Tuning a minibinder against a PepSY-like domain

A site built mostly from beta strands poses an awkward chemical problem: aromatic and aliphatic side chains lie among charged and polar ones, so a binder must cover the greasy patches without stranding polar groups away from water. The target here is a beta-lactamase-inhibitor-like PepSY-like domain-containing protein from Niastella yeongjuensis, possibly a single domain of it, and the binder is a helical protein of 64 residues. All structures and changes in binding come from prediction, and none has been measured.

Target sequence: MEEKIADNVQKKFSKNFPGITGEVWATLRNGYEVVFKNGKVQNRVFLTRKGNIKYQISYYTEAELPADVRKRVKSEFFDYNIFCVQEINYNQAKIYLVTLEDKTTWKVLRLDDNEMEVYKEFVKG

Starting binder: MEDKRSKEIAAYILKSNKRVYKKLKTMKKMSLDRLTELVKSMFGYNFSKEQKKVVKLIVKKLRE

Each trial makes one substitution in the parent sequence, meaning the best binder so far, and is judged against it. The parent changes only when a variant beats it.

The first trial is F43D, in the binder's third helix. Phe43 rests against the target's Tyr59 and hydrogen-bonds to it through its backbone. The variant is far inferior by the score. No reliable binding pose emerges, so its contacts cannot be read. Aspartate is short and costly to strip of water, which probably makes it a poor replacement for a ring lying against another ring.

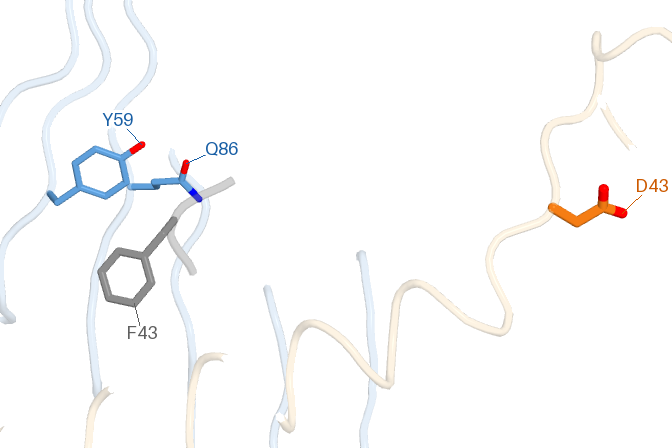
F43D laid onto the parent's pose near target Tyr59 and Gln86, with the old side chain gray, the new one orange and target residues blue. Here and below, any dashes link polar atoms that lie close in one sampled model; the text goes by what most predictions agree on, which may be fewer bonds.

M27Q changes a loop methionine that lies against the target's Trp106 and Lys124. By the score, this substitution is superior, and it becomes part of the parent sequence. Gln27 keeps both contacts and adds hydrogen bonds to Trp106 and the backbone of target Gly125. Glutamine has about the reach of methionine but ends in an amide, which seems to suit a spot where an aromatic patch meets polar groups.

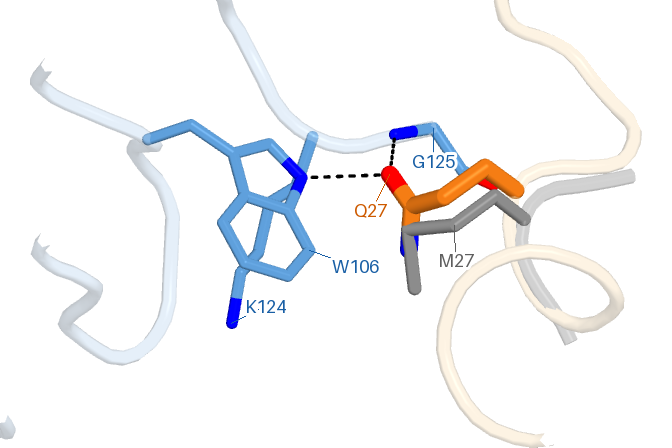
M27Q beside target Trp106, Lys124 and Gly125.

In the first helix, Y12K replaces a tyrosine that covers the target's Val24, Val35, Phe36 and Gln42 and hydrogen-bonds to the backbone of Lys37. The score marks it as far inferior. Lys12 still reaches both valines and Phe36, but bonds to the backbone of target Gly22 instead, and binder Asn17 loses its bond to Gln42. A flexible, charged chain probably covers this patch less well than a broad ring.

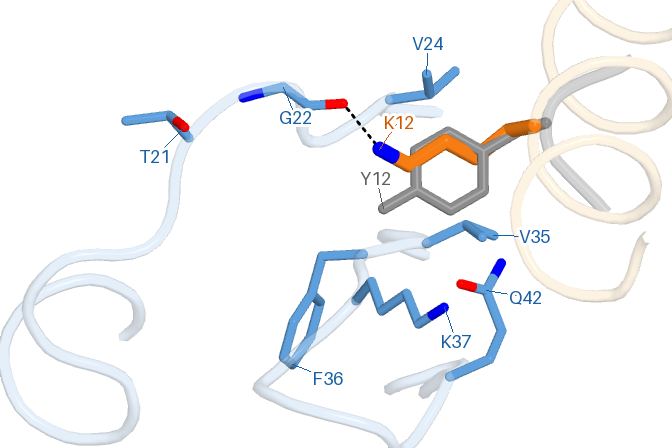
Y12K among target Gly22, Val24, Val35, Phe36, Lys37 and Gln42.

E37Y alters a third-helix glutamate that forms a salt bridge with the target's Lys120 and leans on Phe122. The result is inferior by the score. Tyr37 touches both residues, but without the charge pairing. Either the missing charge or the added bulk could be responsible, and this trial alone cannot separate them.

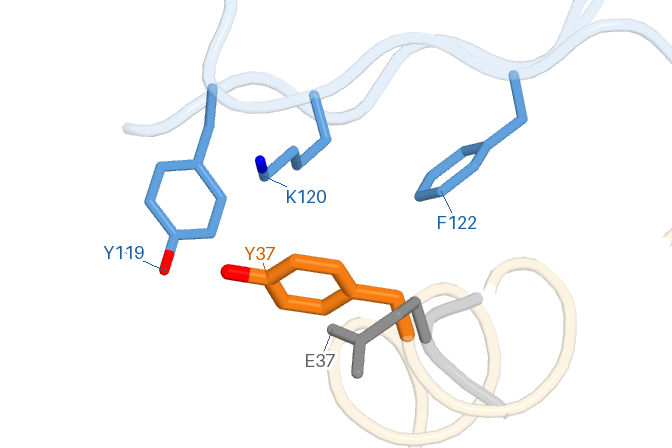
E37Y near target Tyr119, Lys120 and Phe122.

V20S falls in the second helix, where Val20 sits against the target's Phe83. This variant proves far inferior by the score. The prediction cannot place it on the target with confidence. Serine offers a hydroxyl and little nonpolar surface, so the likely cost is a lost hydrophobic fit against the ring.

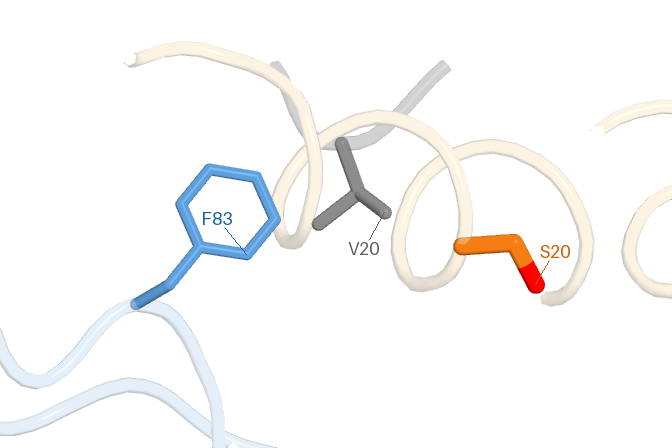
V20S laid onto the parent's pose beside target Phe83.

M30W substitutes a loop methionine that contacts the target's Phe122. By the score it is far inferior to the parent. Trp30 makes no consistent contact with the target, the binder shifts, and distant interactions disappear, including the salt bridge from binder Arg5 to target Glu3. A rigid indole may not fit where a flexible methionine does.

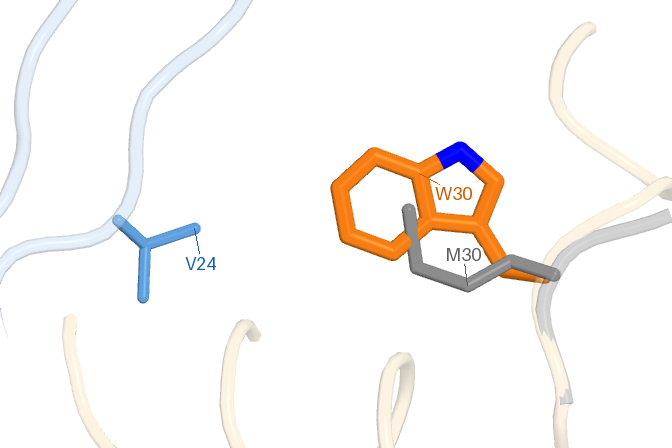
M30W with the old binder laid onto the new pose, and target Val24 drawn.

G44T puts a side chain on a loop glycine that only grazes the target's Arg44 and Gln86. The score rates the change inferior. Thr44 just brushes target Arg44 and Tyr59, while binder Tyr12 loses its contacts with Phe36 and Lys37. Glycine allows backbone angles that other residues resist, so it may matter here for the shape of the loop.

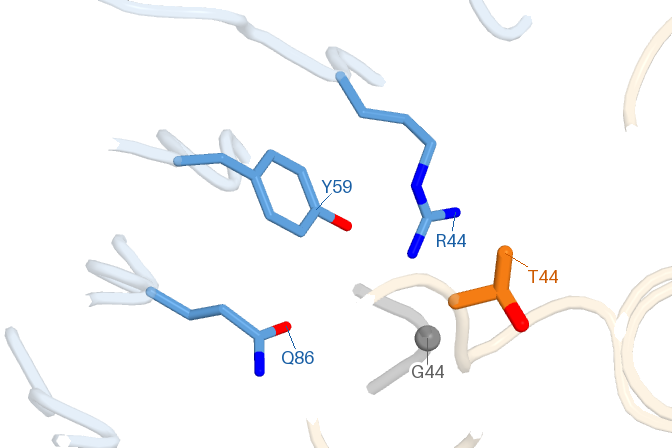
G44T near target Arg44, Tyr59 and Gln86.

V20Y returns to the valine lying against the target's Phe83. The variant comes out far inferior by the score. Tyr20 touches more of the target, reaching Thr61 and Cys84 as well as Phe83, yet binder Arg19 loses both its packing and its hydrogen bond with Phe83. Taken with serine, this suggests a space for a compact nonpolar group. Extra contacts can come at a neighbor's expense.

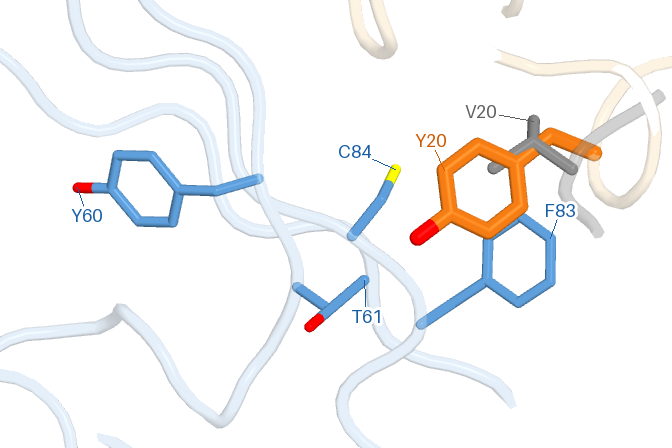
V20Y among target Tyr60, Thr61, Phe83 and Cys84.

Q27Y replaces the loop glutamine that touches the target's Trp106 and Lys124 and hydrogen-bonds to Trp106 and Gly125. It is far inferior by the score. Tyr27 still packs and bonds with Trp106, but lets go of the other two, and binder Lys29 also leaves Gly125. A bond to the tryptophan is apparently not enough; the ring may be too bulky to sit beside the target's C-terminal tail.

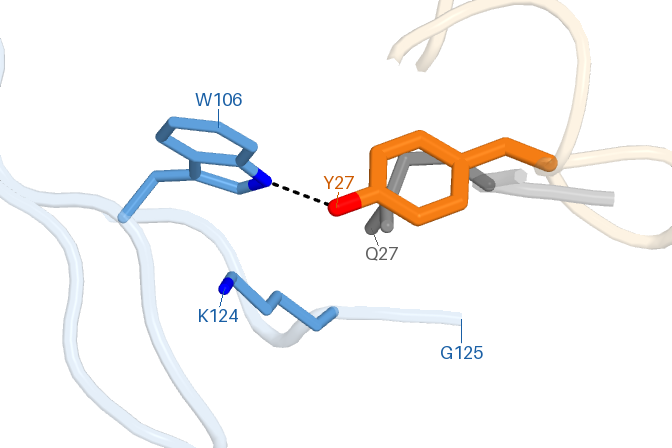
Q27Y beside target Trp106, Lys124 and Gly125.

K23Y changes a second-helix lysine that lies along the target's Phe83 and Trp106 and pairs with Glu101, although it also sits near the like charge of Lys124. The score places this variant far below the parent. Tyr23 retains only Phe83, and binder Gln27 loses its bond to Trp106. Lysine probably does two jobs here, with its carbon chain covering the rings and its tip meeting the carboxylate.

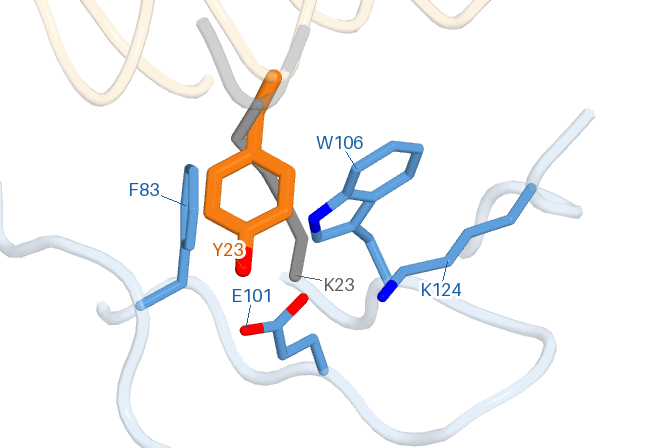
K23Y among target Phe83, Glu101, Trp106 and Lys124.

Q27D puts an acid in place of the glutamine that spans the target's Trp106, Lys124 and Gly125. By the score, the substitution is inferior. Asp27 contacts only Gly125, keeping the hydrogen bond to its backbone, and forms no salt bridge with Lys124. It is probably too short and too strongly hydrated to lie against the tryptophan.

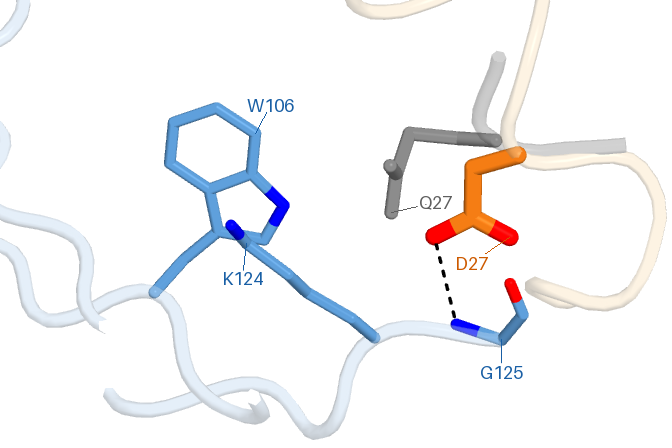
Q27D near target Trp106, Lys124 and Gly125.

E37M removes the charge from the glutamate that pairs with the target's Lys120 and touches Phe122. The score is essentially unchanged, and the parent stays. Met37 keeps the Phe122 contact with no salt bridge. That bridge therefore looks dispensable, and tyrosine's earlier penalty more likely reflects its bulk or rigidity.

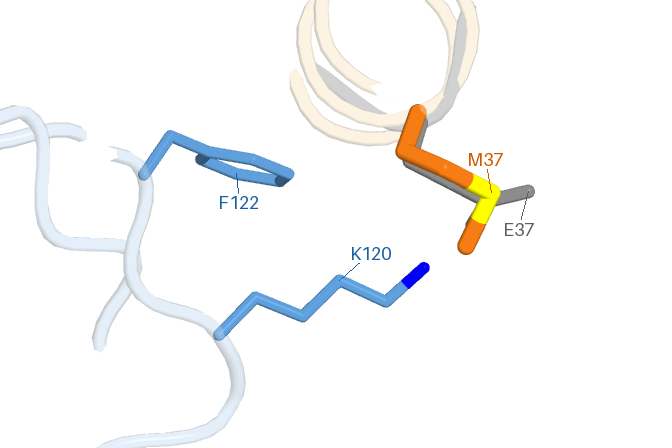
E37M beside target Lys120 and Phe122.

L24F enlarges a second-helix leucine that makes only glancing contact with the target's Trp106. This one is far inferior by the score. Phe24 reaches both Phe83 and Trp106, but binder Met42 loses its own contact with Trp106. The added ring seems to crowd a cluster that is already well filled.

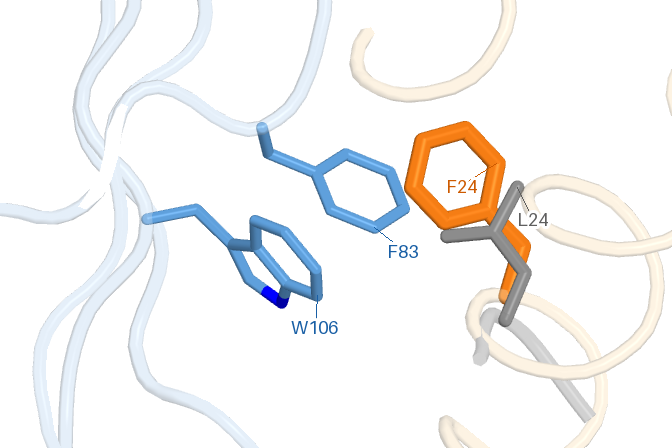
L24F with target Phe83 and Trp106.

Y12N revisits the tyrosine spread over the target's Val24, Val35, Phe36 and Gln42 and bonded to Lys37. The variant is inferior by the score. Asn12 is left with a faint touch on Val24. Both replacements point to the value of a broad ring, though the contacts do not explain why asparagine costs less than lysine, which keeps more of them.

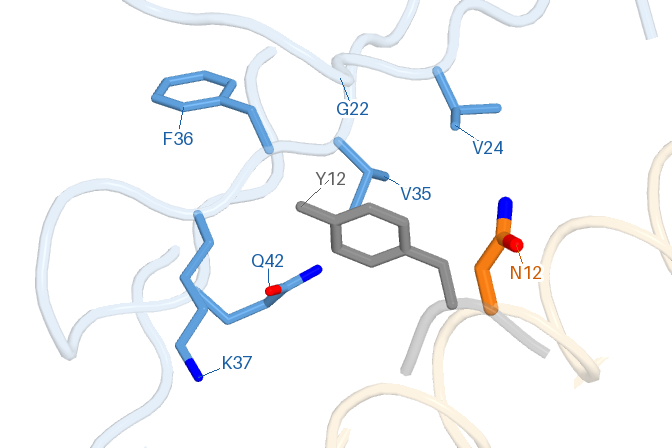
Y12N near target Val24, Val35, Phe36, Lys37 and Gln42.

G44K gives a long, charged side chain to the glycine that skims the target's Arg44 and Gln86. The score finds it inferior. The backbones of binder Lys44 and Met42 now bond to Gln86, but Phe43 loses its bond to target Tyr59 and Gln51 its bond to target Glu33. Two quite different replacements both fall short, which supports a role for glycine's backbone freedom.

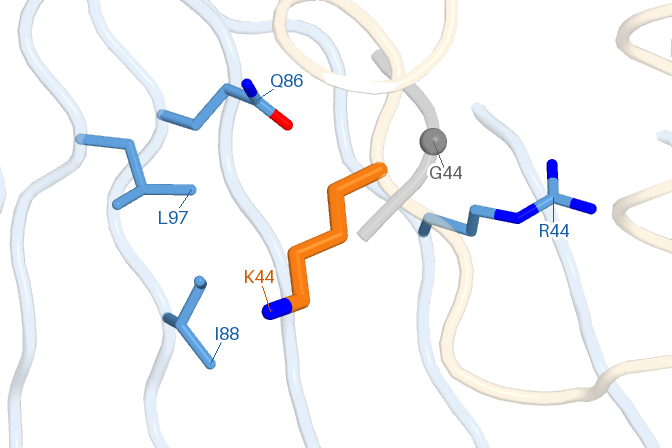
G44K among target Arg44, Gln86, Ile88 and Leu97.

I9L exchanges a first-helix isoleucine, which touches the target's Val35, for its isomer. The variant is superior by the score and becomes the parent sequence, carrying Gln27 with it. Leu9 lies against target Arg44 instead, and binder Arg5 no longer packs against Glu3. Leucine branches farther from the backbone and generally favors helices more, so either fit or helix stability could account for the gain.

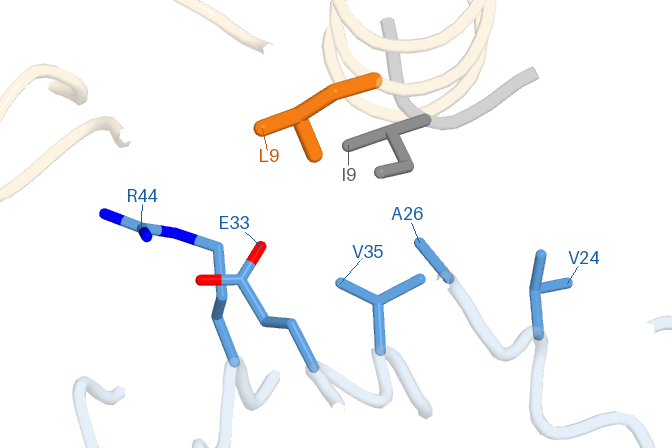
I9L among target Val24, Ala26, Glu33, Val35 and Arg44.

E37D shortens the glutamate that meets the target's Lys120 and Phe122. By the score, variant and parent are about level, so Glu37 remains. Asp37 preserves both interactions. The binder's loop at residues 27 to 29 gains hydrogen bonds to target Gly125, while Met30 loses Trp106, Phe122 and Lys124, changes that may offset each other.

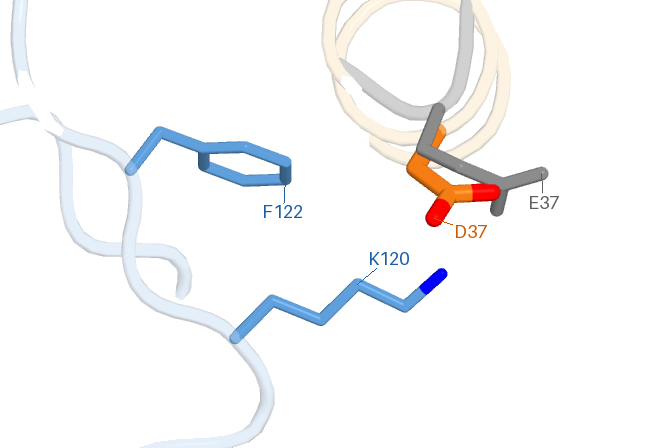
E37D beside target Lys120 and Phe122.

Q27M restores the original methionine, replacing a glutamine that in this parent packs and hydrogen-bonds with the target's Trp106. The reversion is far inferior by the score. Met27 touches Trp106 and Lys124 without the bond, while binder Met30 loses Trp106 and Phe122 and Leu9 leaves target Arg44. The preference for glutamine thus holds in a second background, probably because it combines a slim shape, sufficient reach and a polar tip.

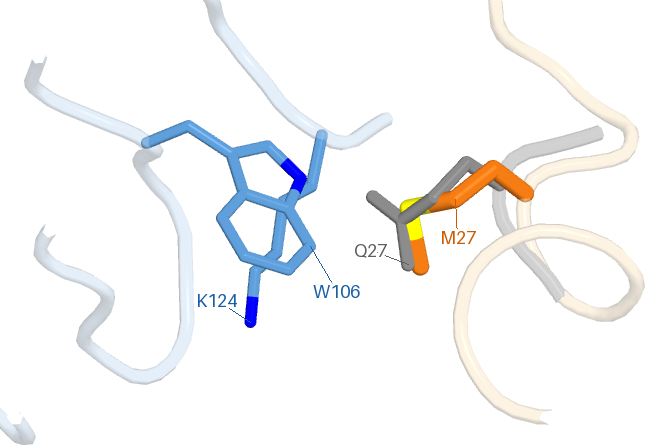
Q27M near target Trp106 and Lys124.

Q51Y changes a loop glutamine that touches the target's Leu28 and hydrogen-bonds to Glu33. The score shows no clear difference, and the substitution is not kept. Tyr51 lies against target Glu33 and Arg44 and bonds to the latter, while binder Leu9 loses that arginine. The new contacts may simply replace old ones of similar worth.

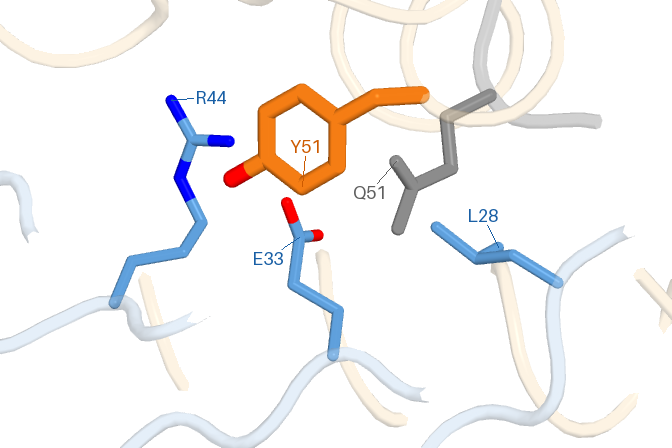
Q51Y among target Leu28, Glu33 and Arg44.

The best design overall carries M27Q and I9L. It is superior to the starting binder by the score, and its interface is predicted with confidence.

Final binder: MEDKRSKELAAYILKSNKRVYKKLKTQKKMSLDRLTELVKSMFGYNFSKEQKKVVKLIVKKLRE

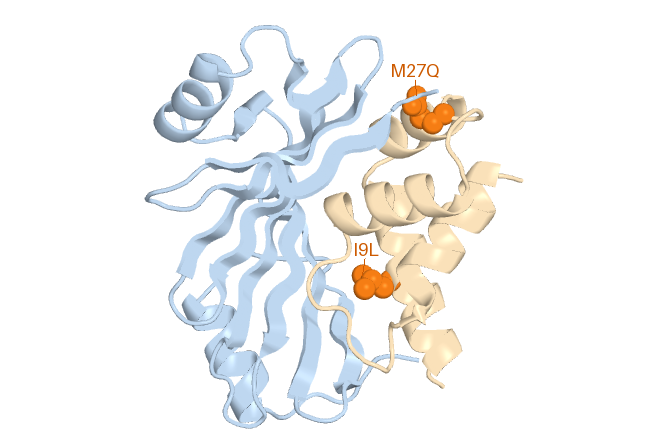
The final complex, with the target pale blue, the binder pale orange and the side chains that differ from the start as orange spheres.

The predictions favor a binder that fits closely around the target's Phe83 and Trp106. That means a compact nonpolar valine at binder position 20, leucine at 24, a lysine at 23 that covers both rings and reaches Glu101, and a neutral glutamine at 27 that hydrogen-bonds to Trp106. Flexible Met30 suits the neighboring surface at target Phe122. Binder Leu38, Met42 and Tyr45 also make extensive modelled contacts, though no trial substitutes them.

Elsewhere, the predictions favor aromatic rings at binder position 43, against target Tyr59, and at 12, over target Val35, along with leucine at 9 and glycine at 44. Position 37 accepts either acid or methionine, and 51 accepts glutamine or tyrosine. What they disfavor is trading nonpolar contacts for small polar or charged groups, and adding rings at 20, 23, 24, 27, 30 or 37, even when the larger residue touches more of the target.